# Reading an SH3b domain interface one replacement at a time

The target is the SH3b domain-containing protein from Methyloceanibacter, and the binder is a 76-residue minibinder.

Target sequence: MKVNTVKTVAIAPPRETVPYDGAMALGSPAEPQPAAEWMETKTAVDMHAKAEQSSETVKVADGGLKVRVTGRDRRWVQVTDPATSTTGWIYDRFLIPAEPPAQ

Starting binder: SQEERDAREEFVNVVNLFLKQLARQPGASPRLVRTIRRLIRRLIRGYRTLGPRRLVRLLERAFDRFIAAVRAEAAQ

Predicted structure:
């Protein structure tokens, strides 16, 4: 029951403790709740299916859209729009850090 | 080297990406778009002198200035 569904949602391969290459999951318990990282689009920008400019556009995000960071690959940031659950990759230059939404 | 190939690939990707995003800016005047396209072309012609990593940073700065200019026009 908790096997893959949770992992799909908790793509928070955070990062530091497990060096990027395929390991996953276990660093989270030693830290507080995985800190959600939020960013905002600086301008209207394509969200791409893959971390590369030639991949298809999943959605065009409006400027000023607040999104949650769900992954990174070099200069590409995977983000999820919380309003639509749409996930895509945006080049990091089109994003600036943002505060988490009020909750 | 692999680092050079990666940097060159990133440069090509950034150029193509930024040119595409210029077309996505509905508030940008045609004159402003032409100005930034000309700047991008001039930067690309400097490839041999500047190299791909510095060019990527310069392209990023040029795009930031373009967006700031678009916002300034919209505020008027």
């Amino acid at each position: 029951m908790k096997v893959n569904t949770v992992k799909t949602v908790a793509i928070a391969p955070p990062r530091e403790t497990v060096p990027y290459d395929g390991a996953m999951a276990l660093g989270s318990p030693a830290e507080p709740q995985p800190a959600a990282e939020w960013m905002e689009t600086k301008t209207a920008v394509d969200m791409h299916a893959k971390a590369e400019q030639s991949s298809e556009t999943v959605k065009v995000a409006d400027g000023g859209l607040k999104v949650r960071v769900t992954g990174r690959d070099r200069r590409w940031v995977q983000v999820t729009d919380p309003a639509t659950s749409t996930t895509g990759w945006i080049y990091d230059r089109f994003l600036i850090p943002a505060e988490p939404p009020a909750q | 080297s692999q680092e050079e190939r990666d940097a060159r690939e990133e440069f090509v990707n950034v150029v193509n990406l930024f040119l595409k995003q210029l077309a996505r800016q509905p508030g940008a005047s045609p004159r402003l778009v032409r100005t930034i396209r000309r700047l991008i072309r001039r930067l690309i012609r400097g490839y041999r002198t500047l190299g791909p990593r510095r060019l990527v940073r310069l392209l990023e700065r040029a795009f930031d200035r373009f967006i700031a200019a678009v916002r300034a026009e919209a505020a008027q």

Every structure here is a model and every verdict on binding was computed from such models; nothing was measured in a lab.

## 1. Glu10Ala, Phe18Thr and Glu60Lys

This candidate changed three binder residues at once. Glu10, on helix 1, formed a salt bridge with the target's Arg75 and a hydrogen bond to its Tyr91. Phe18, also on helix 1, packed against the target's Phe94. Glu60, on helix 3, packed on and salt-bridged the target's Arg93.

If this trio were tested, it should come out far behind the parent, by prediction, so the starting design stayed the parent. The model gave no trustworthy placement, so the new contacts can't be read. A likely factor is charge: two acids facing arginines were lost, and one became a base.

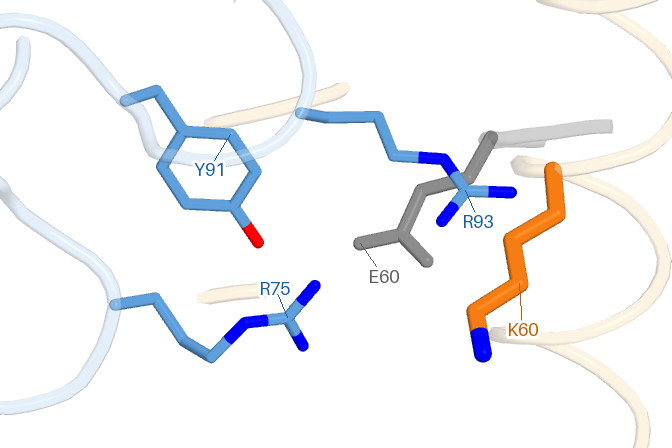
Close-up of Glu60Lys, with the variant laid onto the parent's pose: old side chain gray, new one orange, and the target's Arg75, Tyr91 and Arg93 blue. The close-ups each come from a single predicted structure, whose polar contacts are dashed; the description keeps to bonds found in a majority of the models.

## 2. Asn13Val

Asn13 sat on helix 1 of the binder and packed against the target's Gln53.

It would seem that Asn13Val leaves predicted affinity for the target higher, by a plain margin. The candidate became the new parent. Val13 kept its contact with Gln53 and also reached the target's Tyr91. Elsewhere, Glu10 gained a salt bridge with the target's Arg93, while Glu60 no longer packed on that arginine, though its salt bridge remained. The likely reason is that a greasy side chain suits the aromatic face of Tyr91 better than a polar amide does.

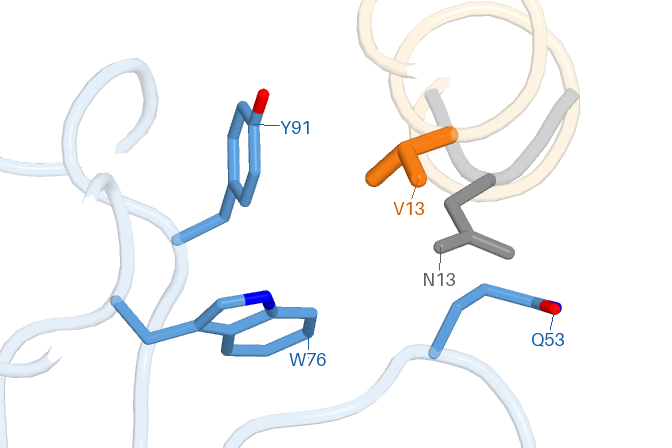
Close-up of Asn13Val with the target's Gln53, Trp76 and Tyr91.

## 3. Arg61Glu

Arg61, on helix 3 of the binder, had no steady contact with the target.

If the binder takes on Arg61Glu, its engagement with the target will likely be badly impaired, according to the prediction. The parent was kept. Glu61 made no steady contact either, and the only recorded change was the loss of Glu10's hydrogen bond to the target's Tyr91. That doesn't account for so large a drop, so the cause stays open.

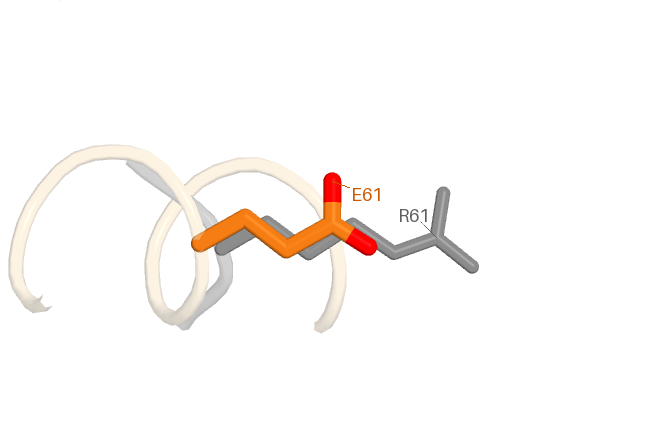
Close-up of Arg61Glu, where no target residue is close enough to be drawn.

## 4. Gln25Asn, Ala62Val and Phe63Leu

Gln25, in the loop after helix 1, packed on the target's Thr43 and Ala44, and its side chain hydrogen-bonded to Thr43 and to the backbone of Ala44. On helix 3, Ala62 had no steady contact, while Phe63 packed on the target's Thr43 and Phe94.

If this candidate were tested, it should come out far behind the parent, which was therefore retained; that is the prediction. No reliable pose emerged. The shorter Asn25 may not have reached as far as Gln25 did, but the three replacements can't be separated.

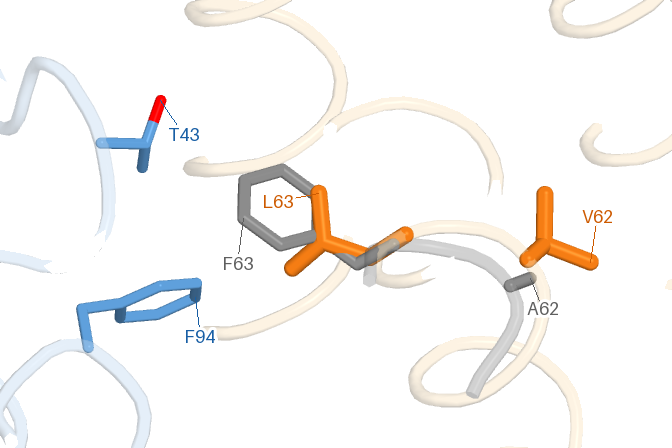
Close-up of Phe63Leu and Ala62Val with the target's Thr43 and Phe94.

## 5. Val13Ala, Glu60Lys and Phe63Leu

Val13 packed on the target's Gln53 and Tyr91. Glu60 held salt bridges with the target's Lys42 and Arg93, and Phe63 again lay against Thr43 and Phe94.

It would seem that this trio leaves predicted affinity much lower, and the parent stood. Once more the model couldn't place the binder with confidence. Lysine at position 60 would put a positive charge near two positive target residues, which probably hurt, although the blame can't be assigned to it alone.

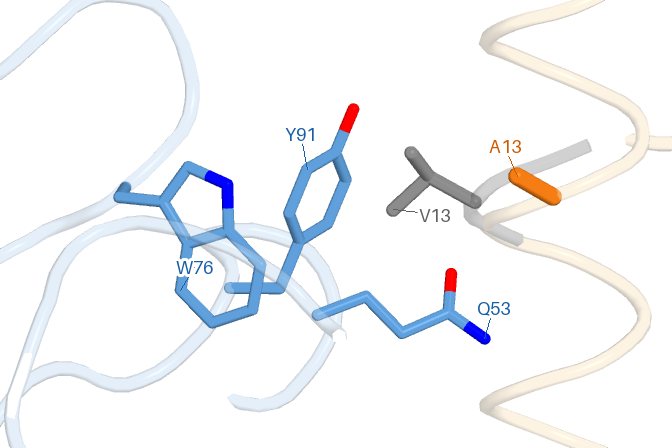
Close-up of Val13Ala with the target's Gln53, Trp76 and Tyr91.

## 6. Tyr47Leu, Phe63Leu and Arg65Glu

Tyr47, on helix 2, and Arg65, on helix 3, had no steady contact with the target. Phe63 packed on the target's Thr43 and Phe94.

If the binder takes on these three replacements, its engagement with the target will likely be greatly enhanced, as predicted. This candidate became the new parent. The binder shifted on the target: Leu63 now packed on Arg93 and Phe94, and Glu9 gained a hydrogen bond to Trp76 and packing on Tyr91. Leu47 and Glu65 still touched nothing steadily. The gain may come from the resettled pose, but no single replacement can claim it, and Phe63Leu had already appeared in two losing groups.

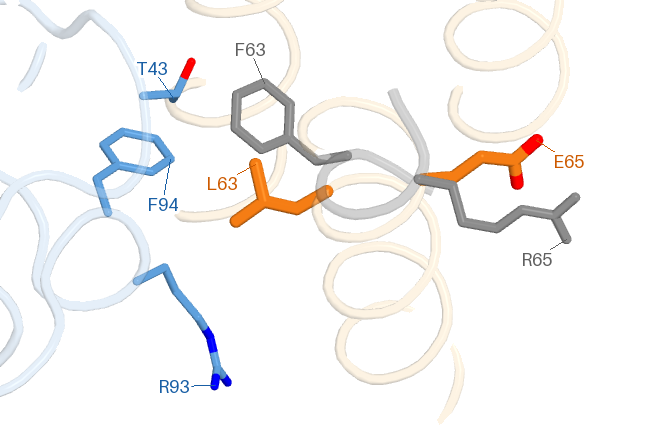
Close-up of Phe63Leu and Arg65Glu with the target's Thr43, Arg93 and Phe94.

## 7. Glu9Lys

Glu9, on helix 1, hydrogen-bonded to the target's Trp76 and packed on its Tyr91.

If Glu9Lys were tested, it should come out far behind the parent, the prediction says, so the parent was unchanged. Lys9 made no steady contact, the pose shifted, and the neighboring Glu10 lost its salt bridge and packing with the target's Arg93. A positive charge so near the target's arginines is probably unwelcome.

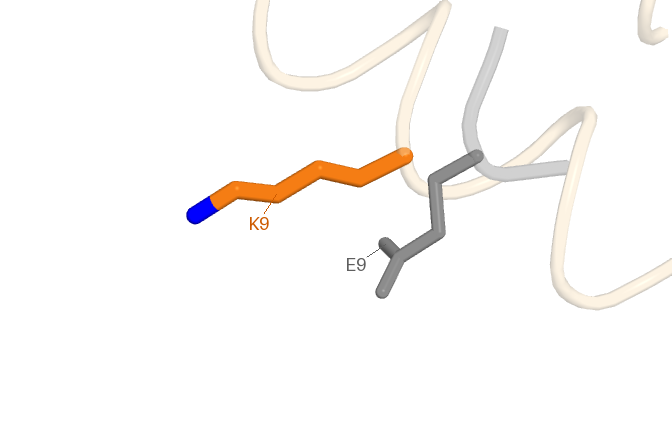
Close-up of Glu9Lys, with the old binder laid onto the new pose and no target residue close enough to be drawn.

## 8. Val13Ile, Asn16His and Glu60Gln

In the shifted pose, Val13 packed on the target's Gln53, Trp76, Tyr91 and Phe94. Asn16 packed on Gln53, and Glu60 packed on and salt-bridged Arg93.

It would seem that this combination leaves predicted affinity far lower, and the parent was carried forward. Ile13 kept all of Val13's contacts, and His16 even added a hydrogen bond to Gln53. Gln60, however, held nothing steadily, and Glu9 lost its contacts with Trp76 and Tyr91. Glutamine has no charge to offer Arg93, which may be part of the cost.

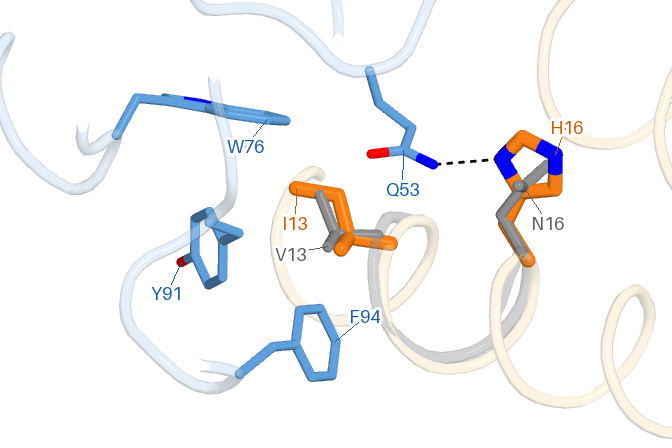
Close-up of Val13Ile and Asn16His with the target's Gln53, Trp76, Tyr91 and Phe94.

## 9. Val12Ala, Val13Ile and Glu60Ile

Val12 packed on the target's Gln53. Val13 had its four neighbors, Gln53, Trp76, Tyr91 and Phe94, and Glu60 its packing and salt bridge with Arg93.

If the binder takes on this trio, its engagement with the target will likely be severely impaired, again a prediction. The parent held its place. Ala12 lost Gln53, Ile13 lost Trp76, and Ile60 still packed on Arg93 but without a salt bridge. Glu10's salt bridge with the target's Arg75 also went. Weaker charge pairing is a plausible reason, though not an isolated one.

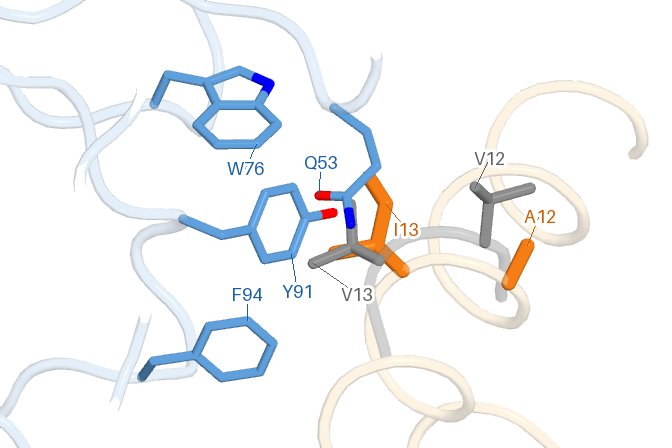
Close-up of Val13Ile and Val12Ala with the target's Gln53, Trp76, Tyr91 and Phe94.

## 10. Leu63Lys

Leu63, on helix 3, packed on the target's Arg93 and Phe94.

If Leu63Lys were tested, it should come out far behind the parent, on the computed evidence, and the parent remained. Lys63 had no steady contact. Glu10 and Glu60 both stopped packing on Arg93, and Glu10 lost its hydrogen bond to Tyr91. A charged side chain probably fits poorly beside an aromatic ring and a like-charged arginine.

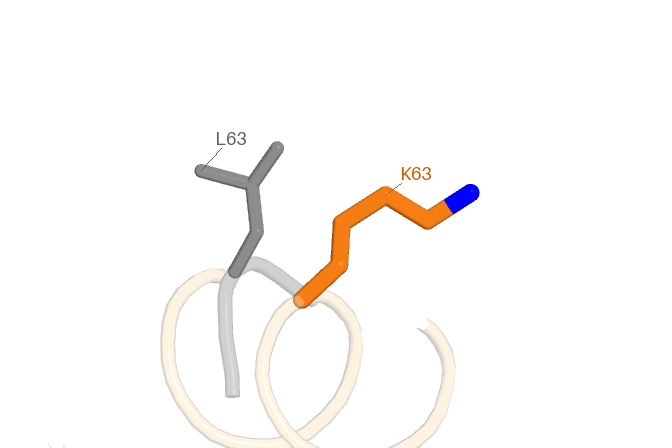
Close-up of Leu63Lys, with the old binder laid onto the new pose and no target residue close enough to be drawn.

## 11. Val56Pro

Val56, near the start of helix 3, only grazed the target's Arg93.

It would seem that Val56Pro leaves predicted affinity about where it was. With no gain, the parent was not replaced. Pro56 grazed Arg93 in the same way, and Glu10 lost its hydrogen bond to Tyr91. A residue at the edge of the contact probably has little to lose.

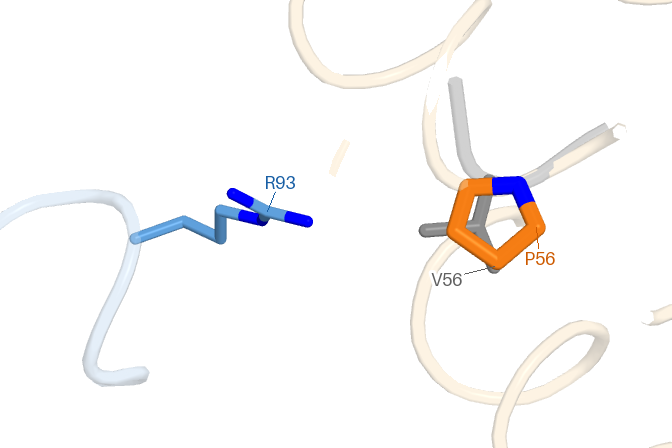
Close-up of Val56Pro with the target's Arg93.

## 12. Arg24His

Arg24, in the loop after helix 1, made only marginal contact with the target's Ala44 and Val60.

If the binder takes on Arg24His, its predicted engagement with the target will likely be preserved, more or less. The parent stayed in place. His24 had no steady contact, while the binder's Asp6 picked up a salt bridge with the target's Arg74. So little rested on Arg24 in this pose that losing it likely cost little.

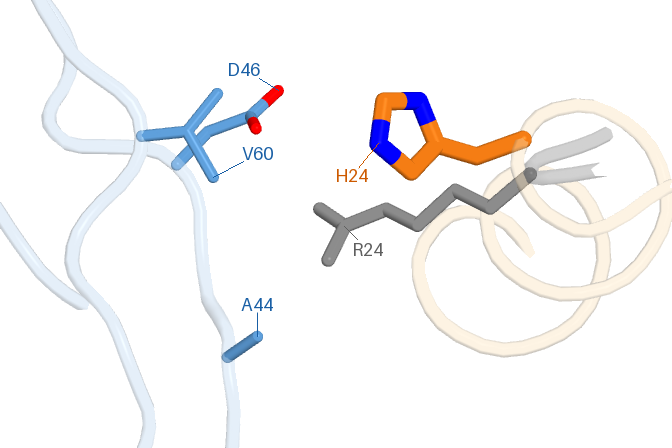
Close-up of Arg24His with the target's Ala44, Asp46 and Val60.

## 13. Glu10Ile, Val12Glu and Asn16Ile

Glu10 now salt-bridged both Arg75 and Arg93 of the target, hydrogen-bonded to Tyr91, and packed on Tyr91 and Arg93. Val12 and Asn16 each packed on Gln53.

If this candidate were tested, it should come out far behind the parent, by prediction, and the parent was kept. The model found no dependable pose. Isoleucine can't pair with the two arginines, a likely contributor among three replacements.

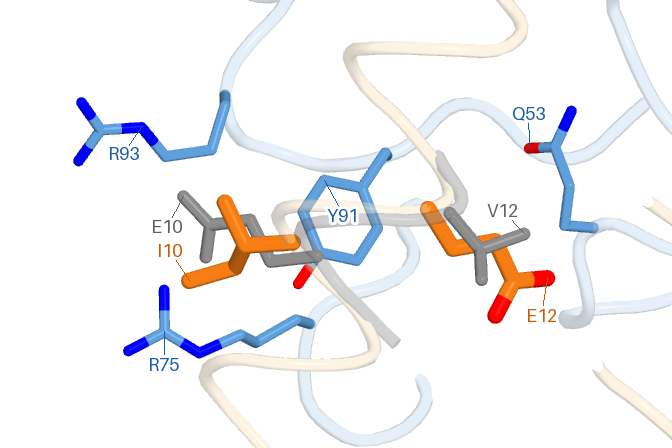
Close-up of Glu10Ile and Val12Glu with the target's Gln53, Arg75, Tyr91 and Arg93.

## 14. Glu10Tyr, Val13Ala and Leu17Tyr

Glu10 and Val13 had the contacts already described. Leu17, on helix 1, packed on the target's Thr43, Val45 and Phe94.

It would seem that this trio leaves predicted affinity much lower, so the parent went forward. Tyr10 packed on Tyr91 and Arg93 and hydrogen-bonded to Tyr91 through its own backbone, but had no salt bridges. Ala13 kept only Tyr91. Tyr17 kept Leu17's packing and added hydrogen bonds to Thr43 and the backbone of Ala44. The lost charge and the smaller residue 13 may both have mattered.

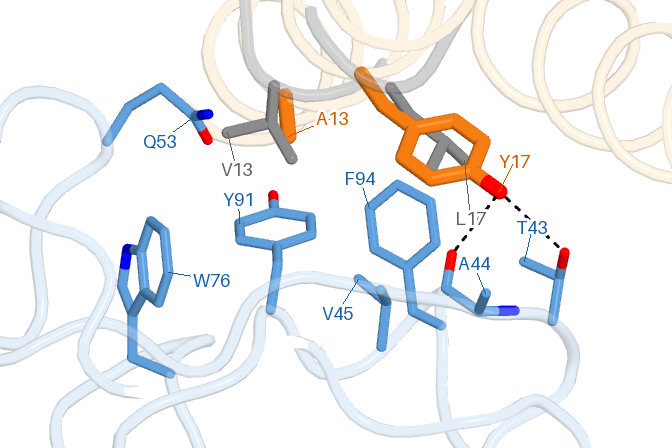
Close-up of Leu17Tyr and Val13Ala with the target's Thr43, Ala44, Val45, Gln53, Trp76, Tyr91 and Phe94.

## 15. Leu17Tyr, Val56Asn and Glu60Leu

Leu17 packed on Thr43, Val45 and Phe94, Val56 grazed Arg93, and Glu60 packed on and salt-bridged Arg93.

If the binder takes on this trio, its engagement with the target will likely be impaired, a plain predicted loss. The parent was retained. Tyr17 gained a hydrogen bond to Thr43 but lost Val45, Asn56 still grazed Arg93, and Leu60 packed on Arg93 without a salt bridge. That missing charge pair is a reasonable suspect.

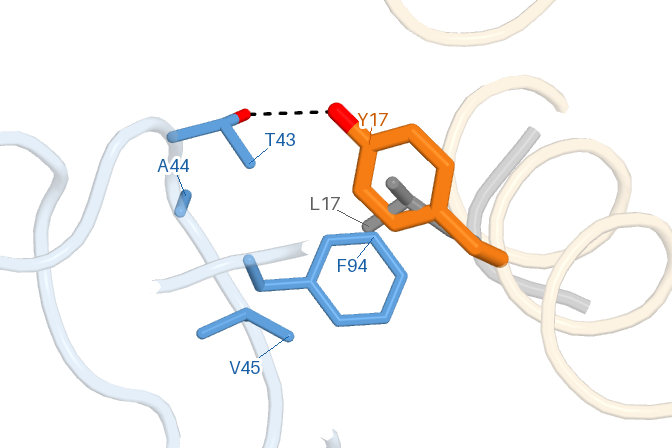
Close-up of Leu17Tyr with the target's Thr43, Ala44, Val45 and Phe94.

## 16. Leu17Tyr, Leu39Arg and Leu63Phe

Leu17 had the same packing as before, Leu39 on helix 2 had no steady contact, and Leu63 packed on Arg93 and Phe94.

If this candidate were tested, it should come out far behind the parent, the models predict, and the parent stood. Tyr17 kept its packing and gained a hydrogen bond to Thr43. Arg39 touched nothing steadily, and Phe63 lost both of Leu63's contacts. The bulkier ring may not fit this pose, though the trial doesn't isolate it.

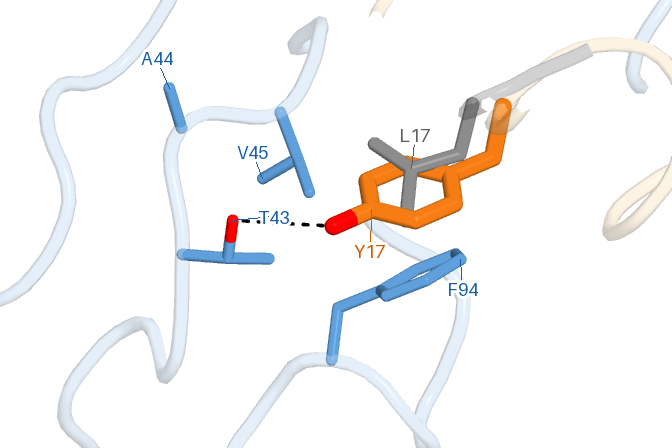
Close-up of Leu17Tyr with the target's Thr43, Ala44, Val45 and Phe94.

## 17. Leu17Trp

Leu17 was replaced alone this time, from the same packing on Thr43, Val45 and Phe94.

It would seem that Leu17Trp leaves predicted affinity roughly where it was, and the parent was not displaced. Trp17 packed on Thr43 and Phe94 and its side chain hydrogen-bonded to the backbone of Ala44, but it lost Val45. The large aromatic side chain probably traded one contact for another.

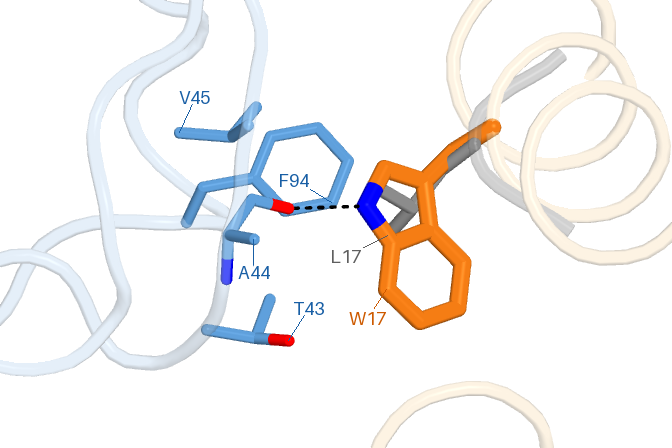
Close-up of Leu17Trp with the target's Thr43, Ala44, Val45 and Phe94.

## 18. Val13Leu, Val14Thr and Ile67Glu

Val13 packed on Gln53, Trp76, Tyr91 and Phe94. Val14 barely met Phe94, and Ile67, on helix 3, packed on the target's Lys42 and Thr43.

If the binder takes on this trio, its engagement with the target will likely be strongly impaired, by prediction, and the parent was left as it was. Leu13 kept every contact and Thr14 was no different from Val14, but Glu67 had no steady contact. Glu9 and Glu10 also lost their hydrogen bonds to Trp76 and Tyr91. Replacing a greasy residue with a charged one at position 67 is a likely part of the problem.

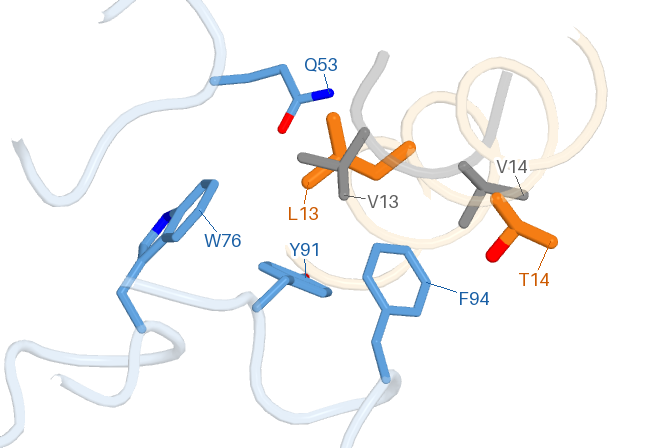
Close-up of Val13Leu and Val14Thr with the target's Gln53, Trp76, Tyr91 and Phe94.

## The best design

The best design was the candidate from trial 6, which carries Asn13Val, Tyr47Leu, Phe63Leu and Arg65Glu. It is predicted to bind far better than the starting design.

Final binder: SQEERDAREEFVVVVNLFLKQLARQPGASPRLVRTIRRLIRRLIRGLRTLGPRRLVRLLERALDEFIAAVRAEAAQ

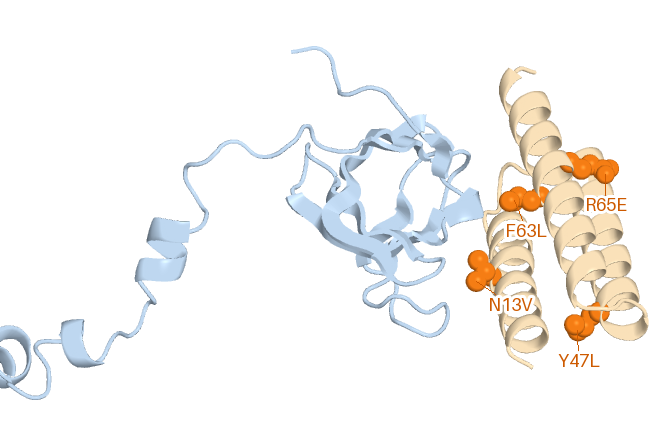
The whole final complex, target pale blue and binder pale orange, with the side chains that differ from the start as orange spheres.

## What this target wants from a binder

The predictions favor acids facing the target's basic residues. Glu10 pairs with Arg75 and Arg93, and Glu60 with Arg93. Every replacement tried at either position lost, though always in company. Glu9, beside Trp76 and Tyr91, is better supported, because lysine there was costly on its own.

They also favor a greasy strip. Valine at position 13 helped by itself; alanine, isoleucine and leucine appeared only in losing groups, so their own effects are unknown. Position 63 favors leucine in the final pose, and lysine alone did badly there. Position 17 accepts leucine or tryptophan about equally, with tyrosine unresolved. Ile67 seems best left greasy, though that rests on one mixed trial.

Val12 and Asn16 both lie against Gln53, but their replacements were never isolated. Lys20, which salt-bridges Asp46, and Arg71, which hydrogen-bonds to the backbone of Lys42, were never varied.

The main things to avoid are positive charge near Arg75 and Arg93, and a charged side chain in the greasy strip. Arg61 should also be left alone, even though its contacts don't explain why. Positions 24 and 56 look tolerant of the single replacements tried there.